Scientist: This site on HynD, from Desulfovibrionaceae, is largely greasy, with leucines, methionines and a phenylalanine spread over helices, strands and loops. How does a binder cover that while accommodating the polar groups in between?

The target sequence is: MCLATPCKIVEFEDDDVARVQVGDSETFIKCVVMLLPEKPAIGEYVLVHAGFAINVVEEEEARKTIALLEEMTELTGVKPVGNTAFDLSE

The starting 87-residue minibinder is: SHESRRLLREIERKLREIKRNLRELRPLLIRKGKERMLRYLIQVRRDSMRIYRNFKRNGATKALIRVLISWLTFTISFQKRMIRDLN

In silico complex, binder last:
């Protein structure tokens, strides 16, 4: 469970489902892109919330968000972002 | 269905709690100079509202509704932790 997390689009399985890299980790998850006004491109960053890509963000904004999430972890002692596997497919 | 409507009402209750917690967090975060963190948390709520509205308009599976409930529950727990630690 986590707050919205920056992820990088690495591929599409179909028009509505993207495979994304969580931050710069080795964790890859699937997310639904249908809430975005335009289909994002491979290599773009999206904020993923509840299995949905909700915003496309520039790389600099993604890095600022990652730094902000790290600051929240330091403040509370709890990661606001889980690397918990979230698999919409199976 | 009756269960889906019950689950959607639970989302509404959690979104109201998130809003209340943000009202408490605002002065605490502003006092600490954490305005970007506050804006991020406000946006998390707005994005959750957008997903919820999509679920109502287009219909969502019970599984997707339960996933959103789990995210909102985590958000509330995280907000309560912040309120405790910033006071």

Colleague: It uses mainly its second and third helices. Each step mutates the current lead, the best design so far, and is judged against it. All structures and outcomes here are computed predictions, untested by experiment.

Scientist: Is W71I a good idea or a bad idea for binding?

Colleague: A bad idea; predicted binding drops. Trp71, on the binder's third helix, rests against target Cys2, Leu3, His49 and Ala50. The isoleucine variant has no reliable placement on the target, so its contacts cannot tell us why.

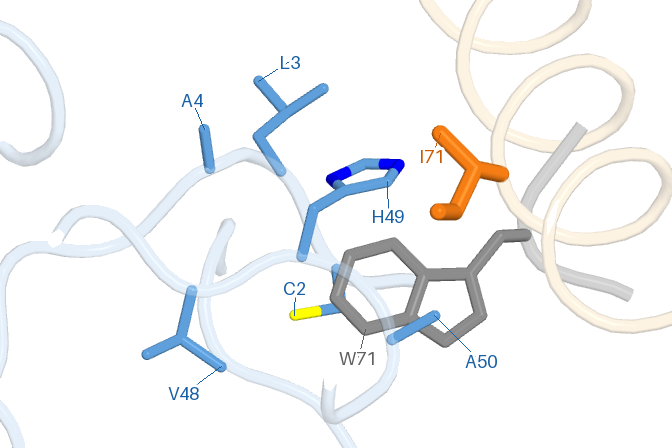
W71I near target Cys2, Leu3, His49 and Ala50, with the old side chain gray, the new one orange and target residues blue. Only one of the repeated predictions is pictured each time, with dashes for its possible hydrogen bonds; the description keeps to bonds found in a majority of the models.

Scientist: What would you anticipate from N54F, V67W and F78A together?

Colleague: A predicted decline. In the lead, Asn54 meets target Leu35, Val67 meets target Ala50 and Phe86, and Phe78 spans target Leu3, Met72, Thr76 and Pro80. The variant's binding position is uncertain. Losing that ring may leave a hollow, but either added aromatic could also crowd the interface.

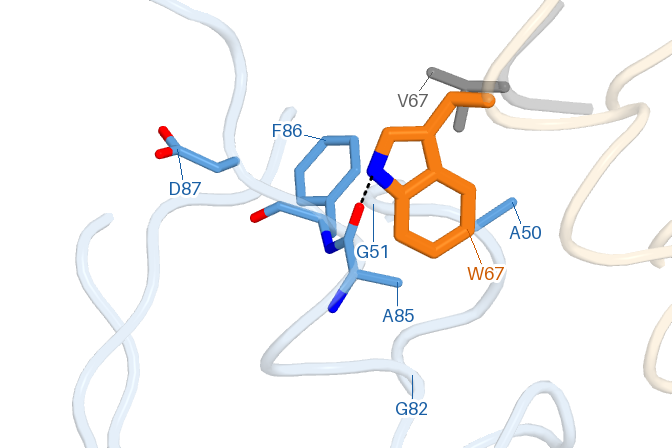
V67W beside target Ala50, Gly51 and Phe86.

Scientist: Does W71A bind more tightly or more loosely than the current lead?

Colleague: Far more tightly, by prediction, and it becomes the current lead. Of the tryptophan's partners, alanine keeps only target Ala50. Space is probably limited here: a methyl group may let the helix settle where a large ring or a branched isoleucine fits awkwardly.

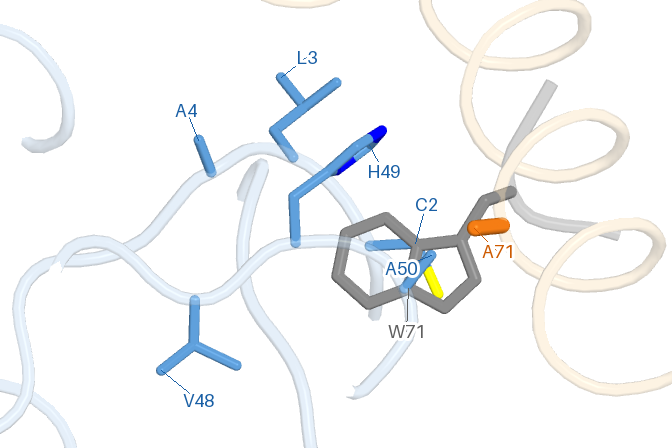
W71A beside target Cys2, Leu3, His49 and Ala50.

Scientist: Can I combine Y40I, V67F and F78L without losing binding?

Colleague: No, predicted binding drops sharply. Binder Tyr40, on the second helix, lies against target Leu3, Leu68, Leu69 and Met72 and hydrogen-bonds to the target's Ala4 backbone, which an isoleucine side chain cannot do. The binder also loses the Phe78 ring and gains bulk near target Ala50. No dependable arrangement emerges, and the blame cannot be divided.

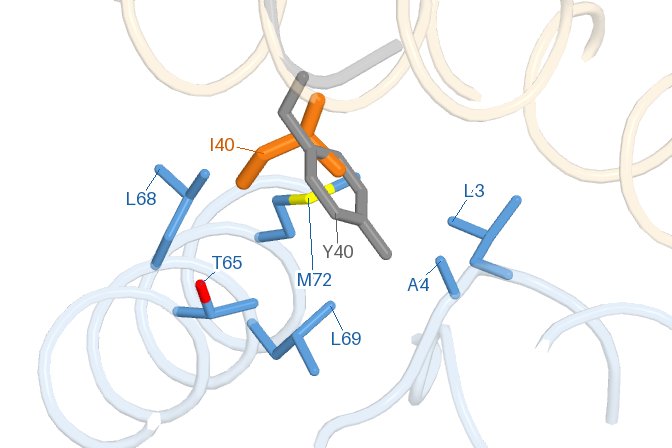
Y40I, overlaid on the earlier design's pose, with target Leu3, Ala4, Leu68 and Met72.

Scientist: Is I51W expected to keep, gain or lose binding?

Colleague: It is expected to lose a great deal. Ile51, on the binder's second helix, fits against target strand residues His49, Phe52 and Ile54. The variant cannot be placed with confidence; tryptophan may simply be too large.

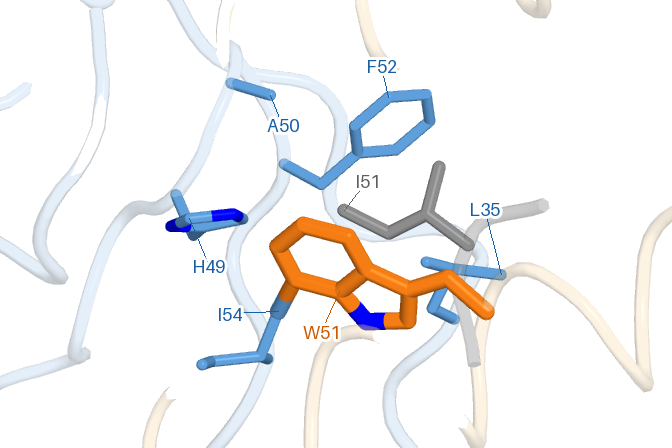
I51W beside target His49, Phe52 and Ile54.

Scientist: R50D, L64F and R81N: good idea or bad?

Colleague: Bad; modelled binding falls. Binder Phe64 extends beyond target Phe52 to Val32, Met34 and Phe86. However, Asp50 gives up arginine's hydrogen bond and packing with target Ile54, Asn81 only grazes target Val78, and binder Ile51 leaves target His49. Which mutation costs most is unresolved.

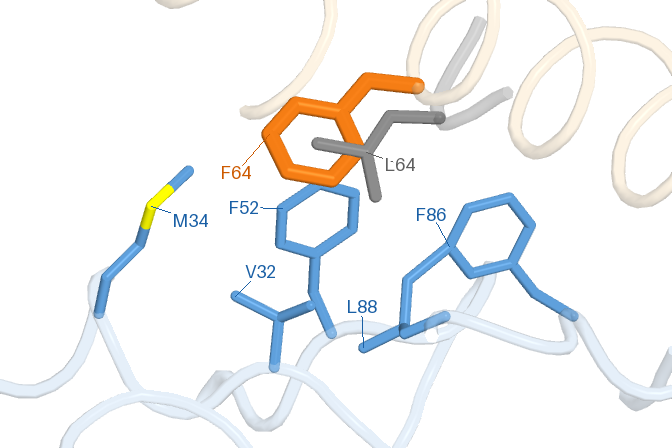
L64F beside target Val32, Met34, Phe52 and Phe86.

Scientist: What outcome would you anticipate for L86E?

Colleague: A steep predicted decline. Leu86, at the end of the binder's third helix, touches target Leu75. With glutamate there is no convincing complex, plausibly because a charged carboxylate makes a poor partner for leucine.

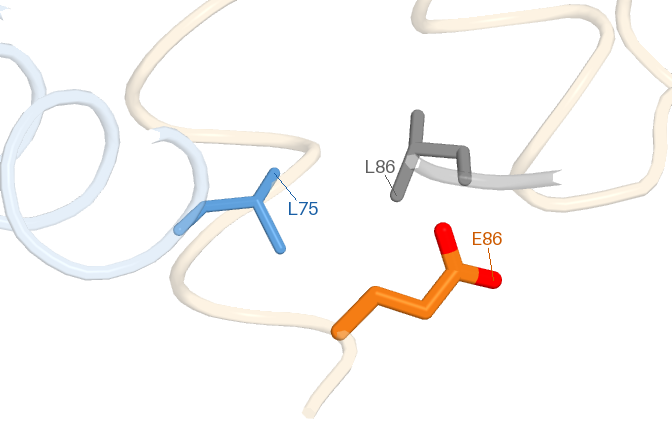
L86E, overlaid on the earlier design's pose, with target Leu75.

Scientist: Would L64Q bind more tightly or more loosely than the lead?

Colleague: Much more loosely, the prediction says. Leu64, on the binder's third helix, leans on target Phe52, and the glutamine variant has no trustworthy placement. This particular lead may depend on that nonpolar contact, which an amide would replace poorly.

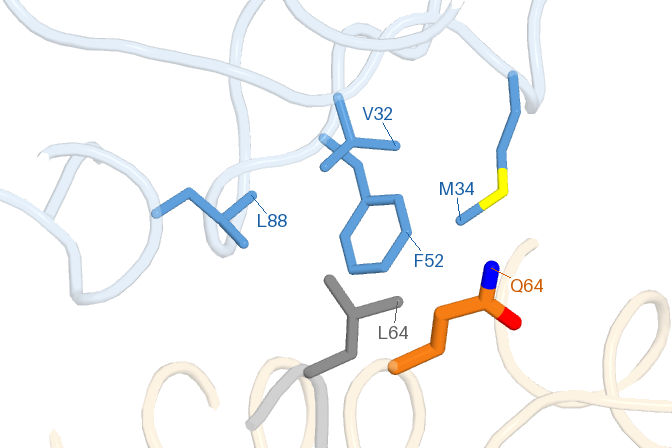
L64Q beside target Val32, Met34 and Phe52.

Scientist: Can I order R36M without worrying about binding?

Colleague: No, computed binding falls a long way. Arg36, on the binder's second helix, lies against target Leu68, which methionine scarcely reaches. Binder Ala71 picks up target Met1, and binder Arg81 picks up target Thr76. These small shifts don't explain so large a loss.

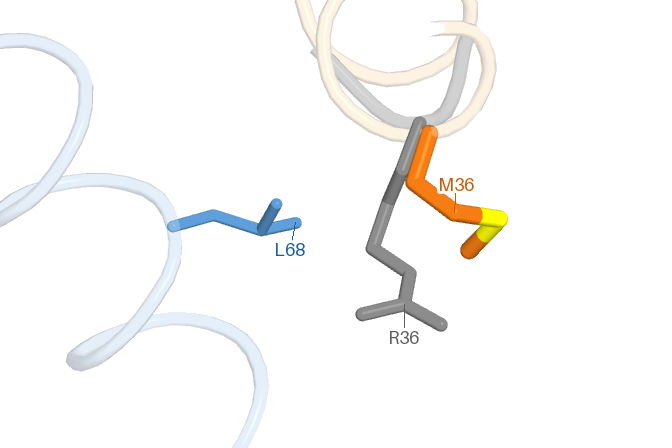
R36M beside target Leu68.

Scientist: Should L86V keep, gain or lose binding?

Colleague: It is predicted to lose heavily, and its position on the target is unclear. Valine is nonpolar but shorter than leucine and less comfortable in a helix. Alongside the glutamate result, this suggests that meeting target Leu75 takes suitable reach and shape as well as greasiness.

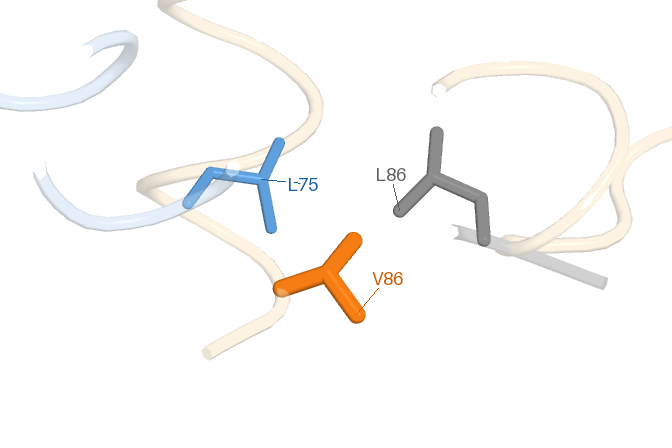
L86V, overlaid on the earlier design's pose, with target Leu75.

Scientist: Is R50M a good idea or a bad one?

Colleague: Neither, really. Predicted binding holds steady, and the lead is unchanged. Methionine still rests on target Ile54 but lacks arginine's hydrogen bond to its backbone, while binder Arg36 leaves target Leu68. That bond appears dispensable when the packing remains.

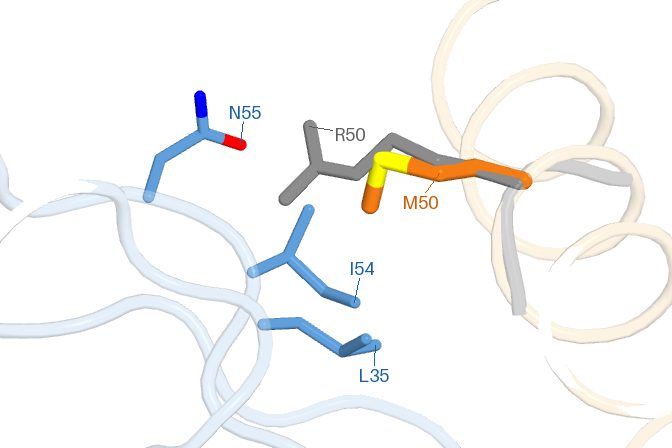
R50M beside target Leu35, Ile54 and Asn55.

Scientist: What would you expect from I51L, I65A and R81N?

Colleague: A large predicted decline. Binder Leu51 keeps target Phe52 but loses His49 and Ile54, and nearby binder Arg50 and Asn54 stop packing against target Ile54 and Leu35, respectively. Asn81 only brushes target Val78, while binder position 65 has no lasting target contact either way. Altered branching at 51 is a plausible cause, though it isn't isolated.

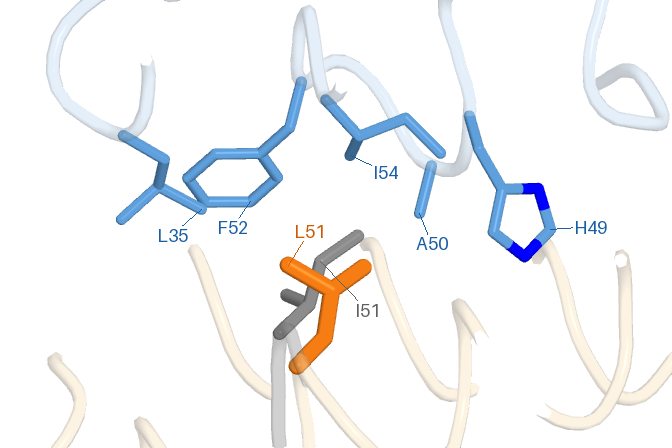
I51L beside target His49, Phe52 and Ile54.

Scientist: Is R36I tighter or looser than the current lead?

Colleague: Far looser, as modelled. Yet isoleucine keeps the contact with target Leu68, and binder Val44 gains one with target Leu3, so the contacts leave this unexplained. Since methionine also fares badly, arginine's charge or polarity may matter.

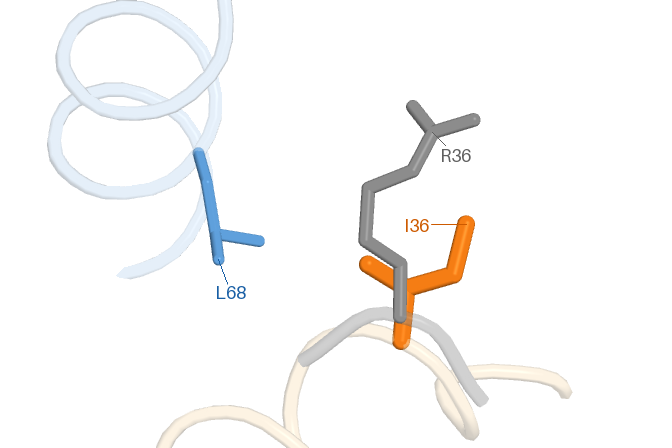
R36I beside target Leu68.

Scientist: Can I make K34Y without sacrificing binding?

Colleague: No, binding is expected to drop severely. Lys34, in a binder loop, forms a salt bridge with target Glu71. Tyrosine has no positive charge to offer, which may be why the variant finds no reliable fit.

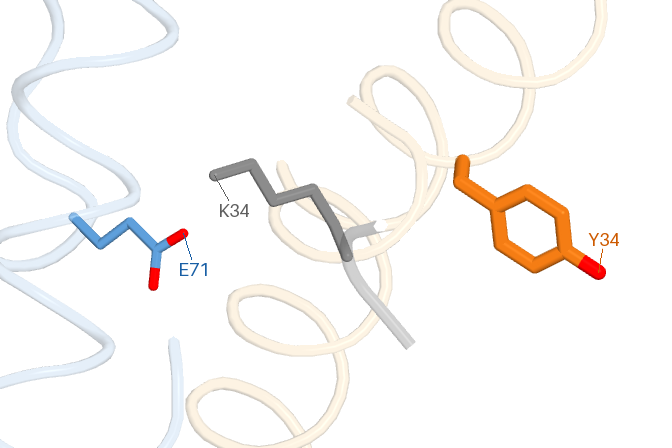
K34Y, overlaid on the earlier design's pose, with target Glu71.

Scientist: Do R36K, F55Y and A71K together keep, gain or lose binding?

Colleague: They are predicted to lose a lot, leaving the bound geometry uncertain. Lysine puts length and charge where binder Ala71 meets target Ala50, and tyrosine adds a hydroxyl to the ring touching target Phe52. Binder position 36, by target Leu68, stays positive but changes shape. Any of these could contribute.

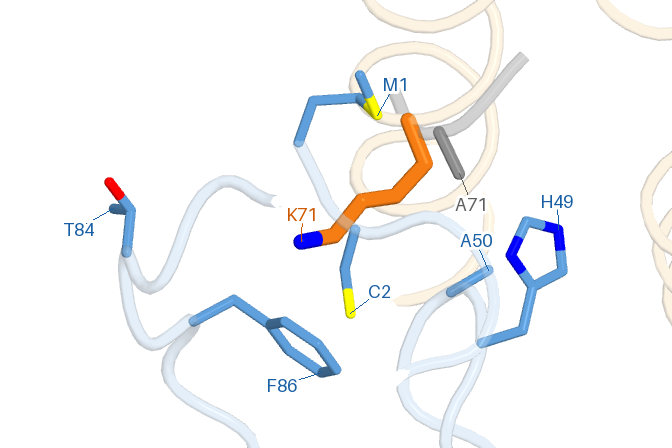
A71K beside target Met1, Cys2, His49 and Ala50.

Scientist: And N54H, good idea or bad?

Colleague: Good; predicted affinity rises, and it joins W71A in the current lead. Histidine, on the second helix, touches target Leu35 just as asparagine does, while binder Arg36 loses target Leu68. The ring may offer leucine a broader face, though the contacts alone don't establish that.

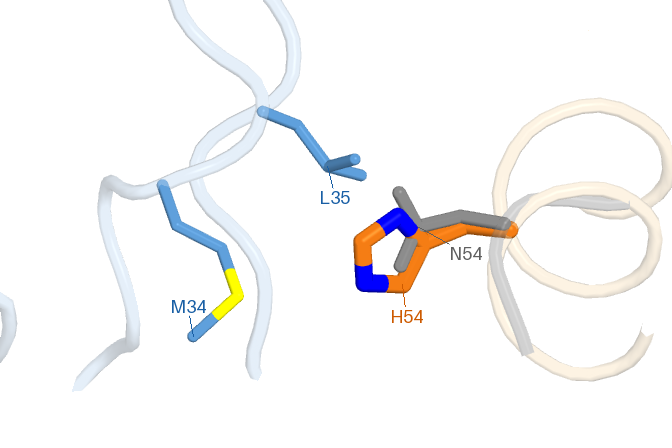
N54H beside target Met34 and Leu35.

Scientist: What do you anticipate for V67E?

Colleague: Essentially no predicted change, so the lead keeps valine. Both side chains reach from the third helix to target Ala50. Glutamate may pack through its methylene groups while leaving its charge exposed to water.

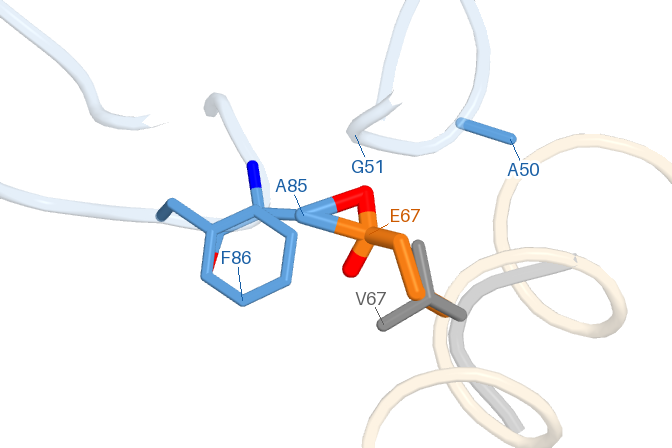
V67E beside target Ala50, Gly51 and Phe86.

Scientist: With V44N, L64Q and V67E together, is binding tighter or looser?

Colleague: Tighter, by prediction, and all three enter the current lead. Glu67 touches target Ala50 and now hydrogen-bonds to the target's Gly51 backbone. Asn44 keeps valine's contact with target Leu3, while Gln64 hardly meets target Phe52. Binder Tyr40 trades packing against target Ala4 for Thr65, and binder Phe74 leaves target Leu3.

Alone, L64Q is very costly in an earlier lead and V67E is neutral, so their effects seem to depend on context. The new hydrogen bond may help, but no single mutation can take the credit.

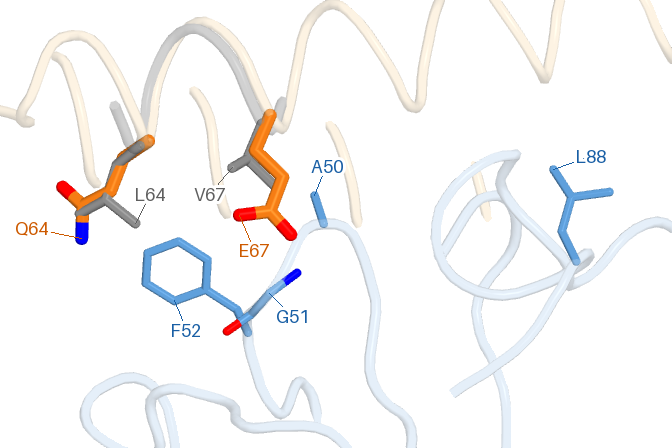
V67E and L64Q beside target Ala50, Gly51, Phe52 and Leu88.

Scientist: Which design comes out best overall?

Colleague: The one carrying V44N, N54H, L64Q, V67E and W71A. It is predicted to bind far better than the start, with a confidently modelled interface.

Its sequence is: SHESRRLLREIERKLREIKRNLRELRPLLIRKGKERMLRYLIQNRRDSMRIYRHFKRNGATKAQIRELISALTFTISFQKRMIRDLN

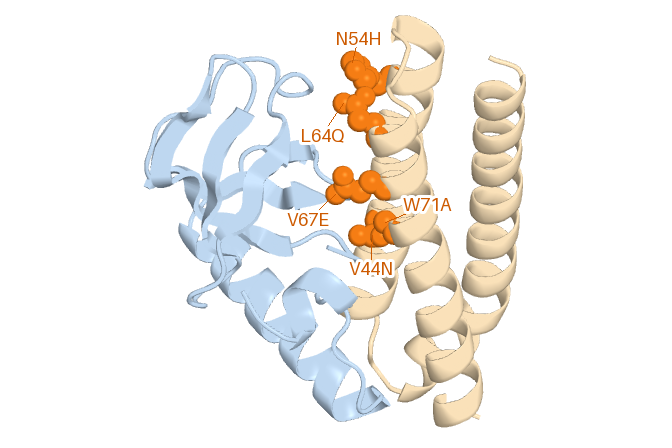
The whole final complex, with the target pale blue, the binder pale orange and side chains that differ from the start as orange spheres.

Scientist: So what does this target want from a binder?

Colleague: The predictions favor a closely fitted nonpolar core. Binder Met37, Leu41 and the aromatic Tyr40 and Phe78 gather around target Met72, with both rings also reaching target Leu3. Binder Ile51 and Phe55 cover target Phe52, and binder Leu86 meets target Leu75. The clearest single gains come from a small alanine at binder position 71 and a histidine at 54.

Around that core, they favor a positive Lys34 opposite target Glu71, and keeping binder Arg36. The best design also makes hydrogen bonds from Ser48 to target His49, and from Tyr40, Arg50, Glu67 and Arg81 to the target backbone, although methionine serves about as well at 50.

They argue against bulk at binder position 71, tryptophan at 51, valine or glutamate at 86, and trading the charges at 34 and 36 for greasy or aromatic side chains. Glutamine at 64 is favored only in combination, so it should travel with the mutations that accompany it here.